# A nanobody against a MazG catalytic core

The target is the NTP pyrophosphohydrolase MazG putative catalytic core domain-containing protein.

Target sequence: MNKSINDLVKAAHENAVSKGWWDEERSFGEIVALIHSEASEALEDYRNGHAPTDEWYQHKIDGYSVMQLTDEYKPCGIPSELADIVIRVMDACGRYGIDLEQAISEKMAYNATRPQRHGGKVI

Starting nanobody, numbered sequentially along the chain: QVQLQESGGGLVQAGGSLRLSCAASGSISGILETGWYRQAPGKEREFVAAINRIGLTFYADSVKGRFTISRDNAKNTVYLQMNSLKPEDTAVYYCAVYQYGGSLPWYWGQGTQVTVSS

A model of the two together, with the target as the first chain:
Amino acid sequence: MNKSINDLVKAAHENAVSKGWWDEERSFGEIVALIHSEASEALEDYRNGHAPTDEWYQHKIDGYSVMQLTDEYKPCGIPSELADIVIRVMDACGRYGIDLEQAISEKMAYNATRPQRHGGKVI
Amino acid sequence: QVQLQESGGGLVQAGGSLRLSCAASGSISGILETGWYRQAPGKEREFVAAINRIGLTFYADSVKGRFTISRDNAKNTVYLQMNSLKPEDTAVYYCAVYQYGGSLPWYWGQGTQVTVSS
Repeated sequence: MNKSINDLVKAAHENAVSKGWWDEERSFGEIVALIHSEASEALEDYRNGHAPTDEWYQHKIDGYSVMQLTDEYKPCGIPSELADIVIRVMDACGRYGIDLEQAISEKMAYNATRPQRHGGKVI
Repeated sequence: QVQLQESGGGLVQAGGSLRLSCAASGSISGILETGWYRQAPGKEREFVAAINRIGLTFYADSVKGRFTISRDNAKNTVYLQMNSLKPEDTAVYYCAVYQYGGSLPWYWGQGTQVTVSS
């Protein structure tokens, strides 16, 4: 998959708007709380004994689990919860007009130039 | 307040084209996203297309490849170029603005009728 970060922002936001997610008012605080909720789901999976890489798929109606995704099944597991975090961030960036790709690039460049932490050195 | 004025609607034969305009005035700072929604008789209002403050564009599946949204920042105007029109595109088209920091997050125009004859 050769999609850029901004391509994914477009796709995430298109889906959210088309499904009516933004038809109701959403405060920025609520958006952040929902991102935290996805992180909490990943933590709960871990606390229930799942490895961070465990994946499975659950039937939407009867809850029967399989190891392969189809339209009738939803993705489950820590990788899915981590994906939900990113999808929520991307949707919000689409709504707010935040250039996420540039923000990530700038932050990564800044982080790469930071000196290693050494006690007693002038920074 | 944000004020929106739509124009460009009308009657057109199937396969034809129209260009809708949405001019924004008043308190236009803080606009995050400007878009077009439509409502056909007896149906709920549905998303058509939007453009956000950094120029990313978003489209409903039903209009991808036929409609193009664009913006002229000098005129504070957003355009919807509608090509290959179908009778199913017949609706009242509304311009809508999502604004951060205003008294309401959504502001809507009065709508412009688009009628596509078969």

All structures and binding effects described here are predicted by computation, and none has been measured.

## Contacts from CDR2 and CDR3

The first step is F58L. In the nanobody's CDR2, Phe58 lies against the target's helical residues Lys10, His13, Glu14 and Gly94. The variant scores far below the starting design, which remains the parent sequence, the best design so far. No reliable bound arrangement emerges for it. Leucine is hydrophobic but smaller and not flat, so it probably cannot cover the surface that the ring spans.

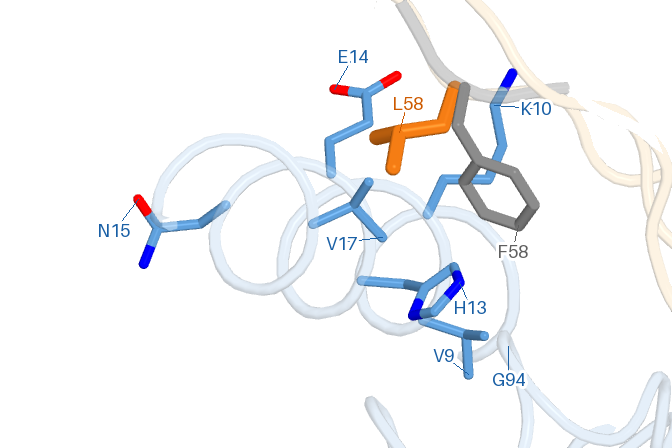
F58L overlaid on the parent pose near Lys10, His13, Glu14 and Gly94, with the old side chain gray, the new one orange and target residues blue. Dashes in these pictures mark polar contacts in a single prediction; a bond that most other predictions lack is treated as absent in the text.

Next, P105T replaces a CDR3 proline that rests on the target's loop residue Glu25. Predicted affinity falls, and the mutation is dropped. Thr105 only grazes Glu25, while the nanobody's Leu104 takes over from Tyr100 in contacting the target's Tyr96. Proline restricts the backbone, so removing it may let CDR3 settle into a less favorable shape.

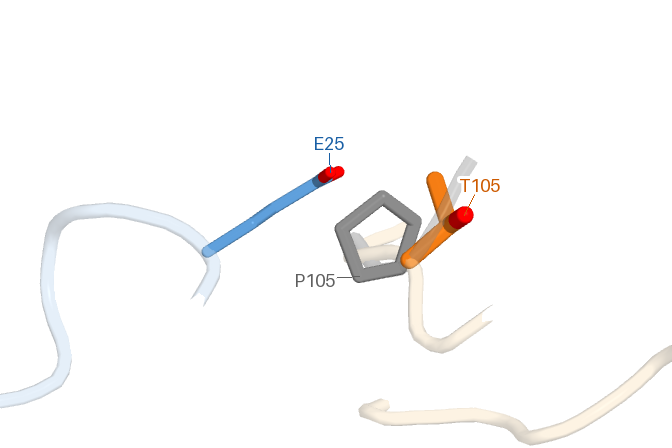
P105T beside the target's Glu25.

F58V puts a short, branched side chain in place of the ring that meets Lys10, His13, Glu14 and Gly94. This is expected to reduce affinity sharply, so the parent keeps Phe58. The modelled complex is too uncertain for its contacts to be read, but valine plausibly leaves much of the ring's space empty.

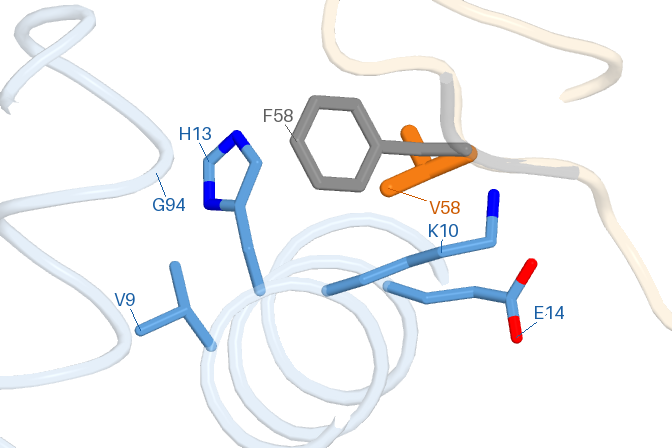
F58V with the target's Val9, Lys10, His13, Glu14 and Gly94.

With P105N, the proline against Glu25 becomes a polar amide. The variant underperforms in silico and is set aside. Asn105 makes little contact with Glu25, and the nanobody's Leu104 again replaces Tyr100 at the target's Tyr96. The same shift with a different side chain suggests that the loss of proline is what matters.

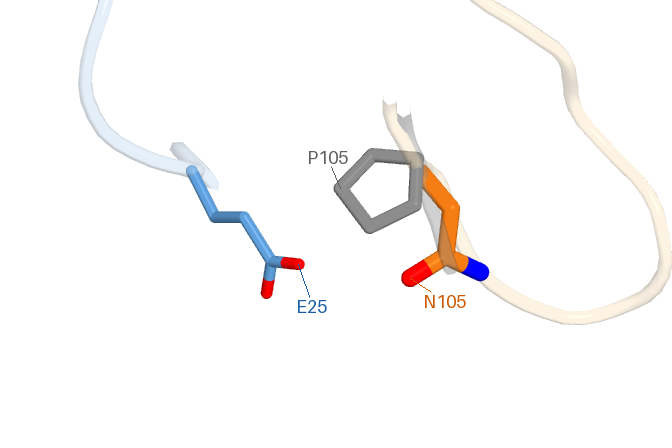
P105N beside the target's Glu25.

## The CDR2 edge beside Lys10 and Glu14

Y59E changes a nanobody tyrosine whose backbone hydrogen bonds to the target's Glu14. The mutation is predicted to boost binding, and it becomes part of the parent sequence. Glu59 keeps the backbone bond and adds a salt bridge to the target's Lys10. The nanobody's Thr57 also gains backbone and side-chain hydrogen bonds to Lys10, while its Leu56 loses contact with that residue. These new polar interactions apparently outweigh the cost of placing Glu59 near the like charge of Glu14.

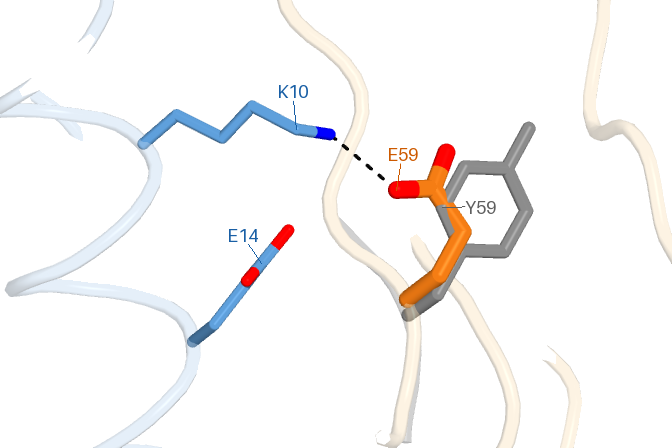
Y59E with the target's Lys10 and Glu14.

## CDR3 around Glu25 and Arg95

P105N is now applied to the parent carrying Glu59, where Pro105 still sits against the target's Glu25. Predicted affinity falls steeply, and the proline stays. Asn105 hardly reaches Glu25, the nanobody's Leu104 moves onto the target's Tyr96, and Thr57 loses its side-chain hydrogen bond to Lys10. That last change lies in CDR2, hinting that a disturbance in CDR3 can alter how the whole nanobody sits.

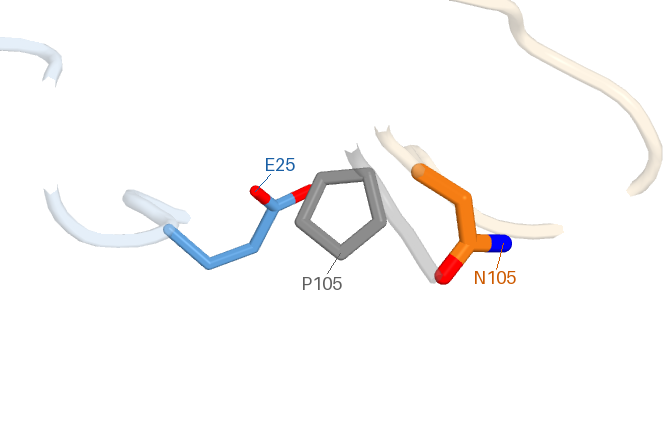
P105N in the Glu59 background, with the target's Glu25.

Y98L alters a CDR3 tyrosine that lies against the target's Arg95. The result scores well below the parent and is discarded. Its position on the target cannot be modelled with confidence. An aromatic face is generally a good partner for arginine's long, flat-ended side chain, and leucine may be a poor substitute in that role.

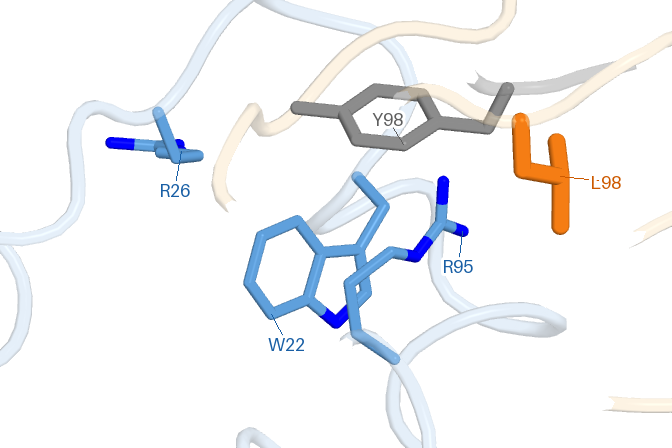
Y98L overlaid on the parent pose, with the target's Trp22, Arg26 and Arg95.

In P105Y, a large aromatic residue replaces the proline next to Glu25. The change is predicted to diminish binding greatly and is not kept. Tyr105 finds no lasting partner, and the nanobody's Leu104 again meets the target's Tyr96. Elsewhere, the nanobody's Glu33 and Phe47 lose close contact with the target's His13 and Ser18, respectively, and Trp106 loses its hydrogen bond to the Trp22 backbone. Extra bulk seems unable to replace the shape that proline provides.

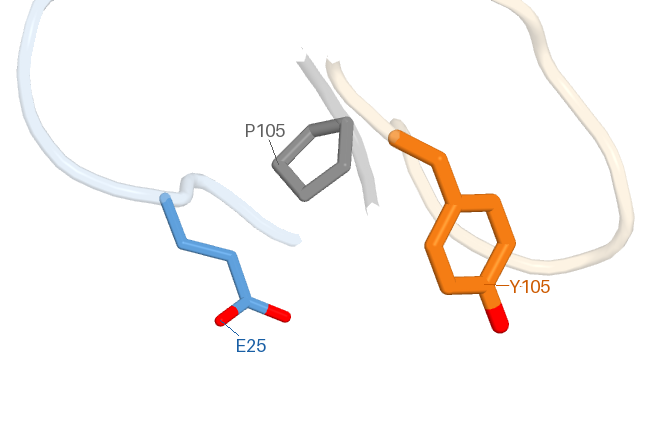
P105Y beside the target's Glu25.

## CDR2 from the Lys10 helix to the Gly97 loop

The following step brings F58V into the Glu59 parent, removing the ring from the target's Lys10, His13, Glu14 and Gly94. The variant underperforms by a wide margin in silico, leaving the parent unchanged. Again the modelling yields no dependable complex. A salt bridge available next door does not appear to make up for the missing ring.

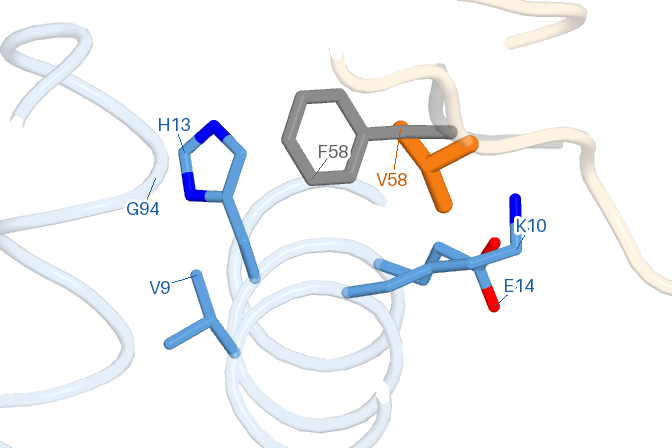
F58V overlaid on the Glu59 parent's pose, near the target's Lys10, His13, Glu14 and Gly94.

F58L in the same parent offers that patch a somewhat longer aliphatic side chain in place of phenylalanine. A large reduction in affinity is expected, and Phe58 is retained. The placement of the nanobody is once more uncertain, which supports the inference that hydrophobicity alone is not enough here.

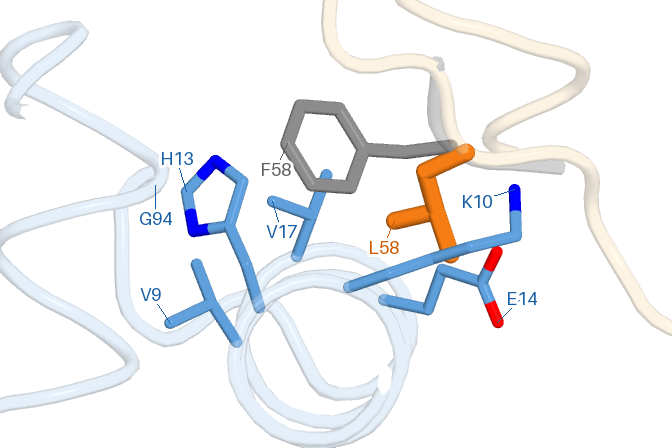
F58L overlaid on the Glu59 parent's pose, near the target's Lys10, His13, Glu14 and Gly94.

I54S shortens a CDR2 side chain that touches the target's loop residues Gly97 and Asp99. It scores below the parent and goes no further. Ser54 still meets Gly97 but no longer reaches Asp99. The nanobody's Arg53 loses its hydrogen bond to the Gly97 backbone, and Phe47 loses contact with Ser18. New contacts from the nanobody's Leu56 to Val9 and Lys10, and from Pro105 to Asp23, do not compensate. Isoleucine's bulk probably helps seat CDR2 against this target loop.

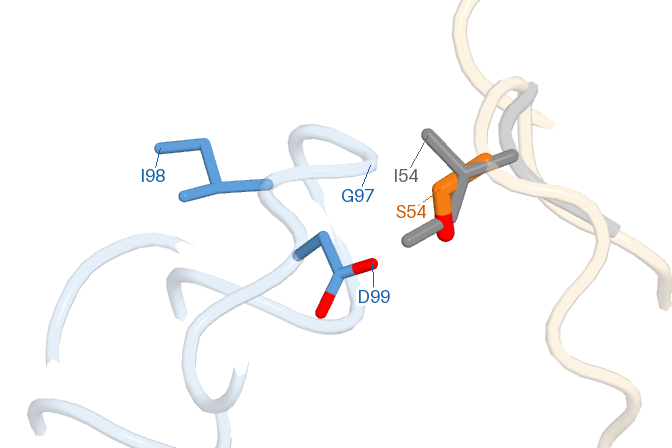
I54S with the target's Gly97, Ile98 and Asp99.

L56M changes a nanobody leucine that, in the current parent, touches the target's Asn6. Predicted affinity rises, and Met56 joins Glu59 in the parent sequence. Methionine keeps the Asn6 contact and extends along the helix to Val9 and Lys10. Its longer, flexible chain likely suits the nonpolar surface of the valine and the lysine's hydrocarbon stem. The gain comes even though the nanobody's Phe47 loses contact with Ser18 and Thr57 gives up its side-chain hydrogen bond to Lys10.

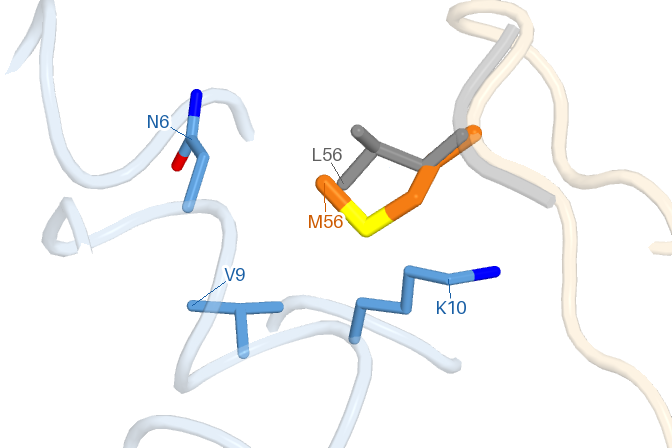
L56M with the target's Asn6, Val9 and Lys10.

## Along the CDR3 loop

With Met56 and Glu59 in place, P105N again exchanges the proline that contacts the target's Glu25. The mutation is expected to reduce affinity and is left out. Asn105 only brushes Glu25, and the nanobody's Leu104 takes Tyr100's place at the target's Tyr96. The backbone of Trp106 gains a hydrogen bond to Glu25, but this seems too little to offset the rearranged loop.

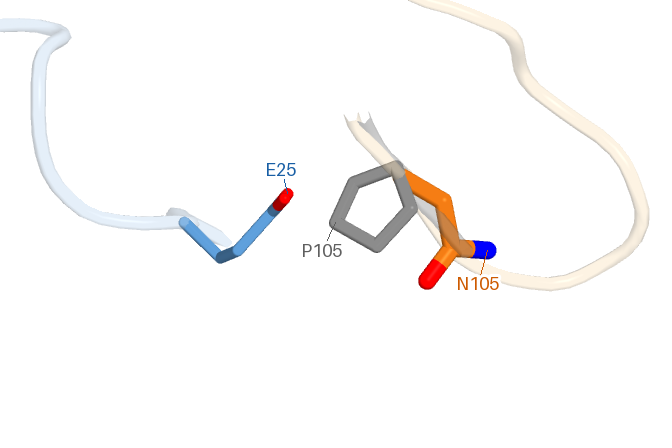
P105N in the Met56 and Glu59 background, with the target's Glu25.

Y98L is then made in this parent, where the nanobody's Tyr98 both leans on the target's Arg95 and hydrogen bonds to the Arg26 backbone. Predicted affinity drops markedly, so tyrosine remains. This time the contacts can be read: Leu98 still touches Arg95, but it has no hydroxyl for Arg26. Mere contact with the arginine appears insufficient, although the contributions of the ring and the hydroxyl cannot be separated.

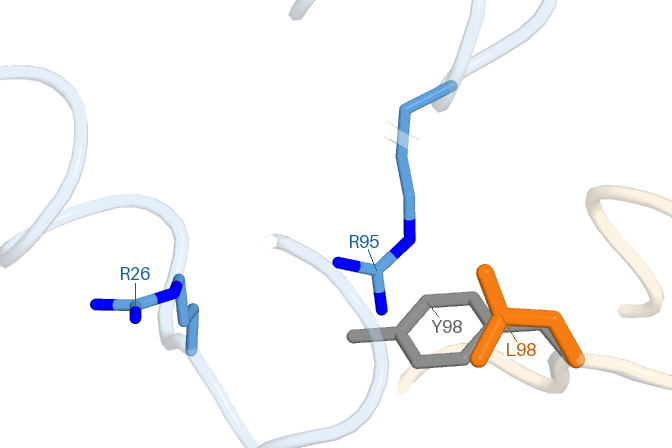
Y98L with the target's Arg26 and Arg95.

S103T adds a methyl group to a CDR3 serine that has no persistent contact with the target. The variant scores about level with the parent, which keeps Ser103. Thr103 does not engage the target either, and the nanobody's Phe47 regains contact with Ser18 without a clear benefit. A conservative change away from the contact surface plausibly has little to gain or lose.

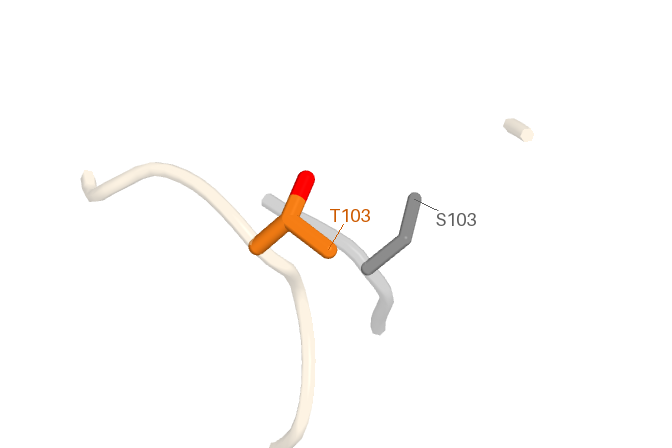
S103T with the parent overlaid on the variant's pose and no target residue near enough to be drawn.

## CDR2 around Gly94

N52Y enlarges a nanobody asparagine that hydrogen bonds to the backbone of the target's Gly94 and lies against Gly97. This is predicted to diminish binding severely, and the parent is unchanged. No convincing bound structure is obtained. Glycines let a partner approach the backbone closely, so a tyrosine probably crowds this spot while also removing the amide that makes the bond.

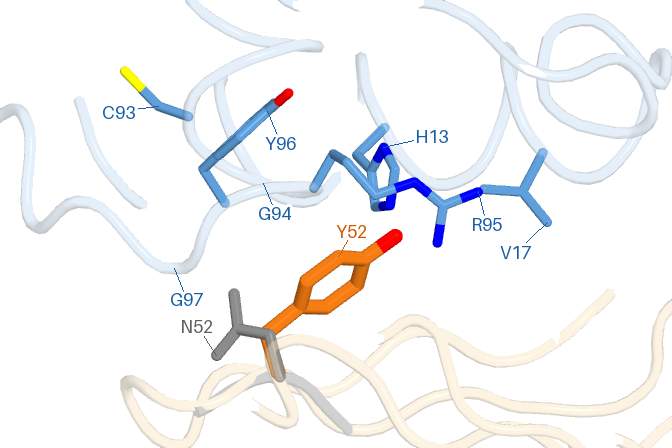
N52Y overlaid on the parent pose, near the target's His13, Val17 and Cys93 through Gly97.

F58T substitutes a small, polar residue for the ring covering the target's Lys10, His13, Glu14 and Gly94. In silico it underperforms the parent badly and is rejected. Thr58 touches His13 and Glu14 but not Lys10 or Gly94. The nanobody's Met56 leaves Asn6 and shifts toward His13 and Gly94, as though filling the vacancy, which apparently cannot replace the ring.

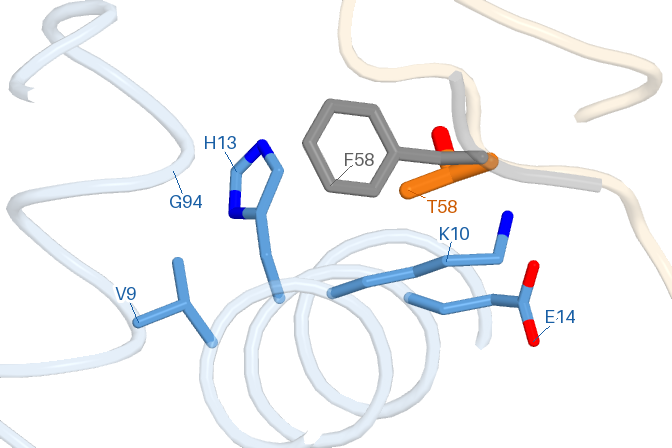
F58T with the target's Val9, Lys10, His13, Glu14 and Gly94.

F58I presents a branched hydrophobic side chain to the patch that phenylalanine occupies between Lys10, His13, Glu14 and Gly94. It scores far below the parent and is not adopted. The model gives no trustworthy binding geometry. Like leucine, valine and threonine, isoleucine lacks the broad, flat face that this site seems to need.

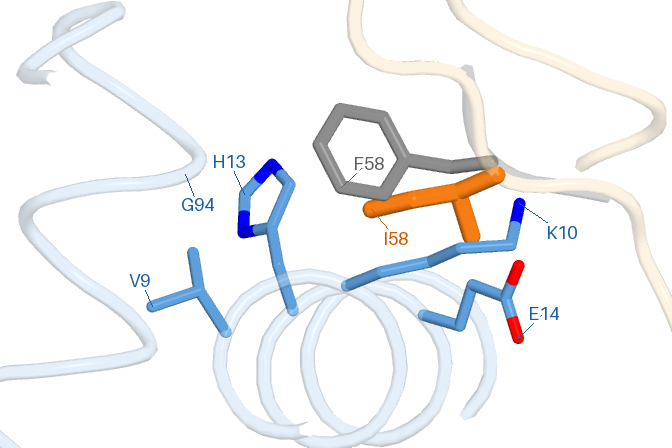
F58I overlaid on the parent pose, near the target's Lys10, His13, Glu14 and Gly94.

## The interface as a whole

The best design carries Y59E and L56M. It outperforms the starting nanobody in silico, and its interface is predicted with moderate confidence.

Final sequence: QVQLQESGGGLVQAGGSLRLSCAASGSISGILETGWYRQAPGKEREFVAAINRIGMTFEADSVKGRFTISRDNAKNTVYLQMNSLKPEDTAVYYCAVYQYGGSLPWYWGQGTQVTVSS

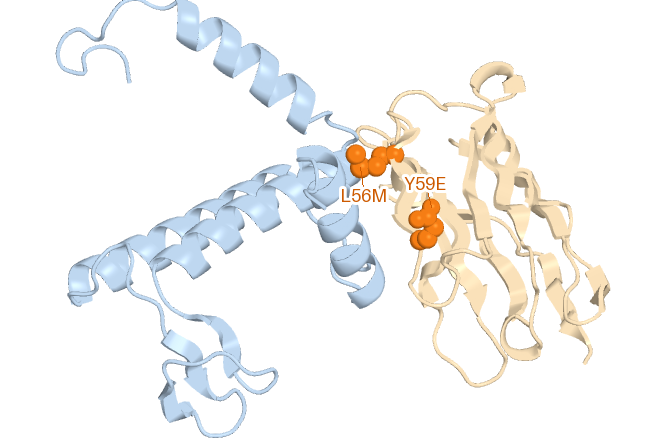
The final complex, with the target pale blue, the nanobody pale orange and the side chains that differ from the start shown as orange spheres.

Along the target's helix from Asn6 to Glu14, the predictions favor an aromatic ring at nanobody position 58, where no substitute tried comes close to phenylalanine. Beside it, they favor a long, flexible, nonpolar side chain at 56 to reach Val9 and Lys10, and an acidic one at 59 to pair with Lys10. Around the target's Gly94, Gly97 and Asp99, they favor the compact, hydrogen-bonding Asn52 and the bulkier Ile54. In CDR3, they favor Tyr98 against Arg95 and the Arg26 backbone, and Pro105 beside Glu25.

The modelled interface also includes salt bridges from the nanobody's Glu33 to Arg95 and from Lys64 to Glu14, and hydrogen bonds from Arg53 to the target backbone, though no step mutates these residues. Position 103 tolerates threonine without a predicted gain. The changes to avoid, according to the predictions, are trading the rings at 58 or 98 for smaller non-aromatic side chains, adding a large ring at 52, shrinking 54 to serine and replacing the proline at 105.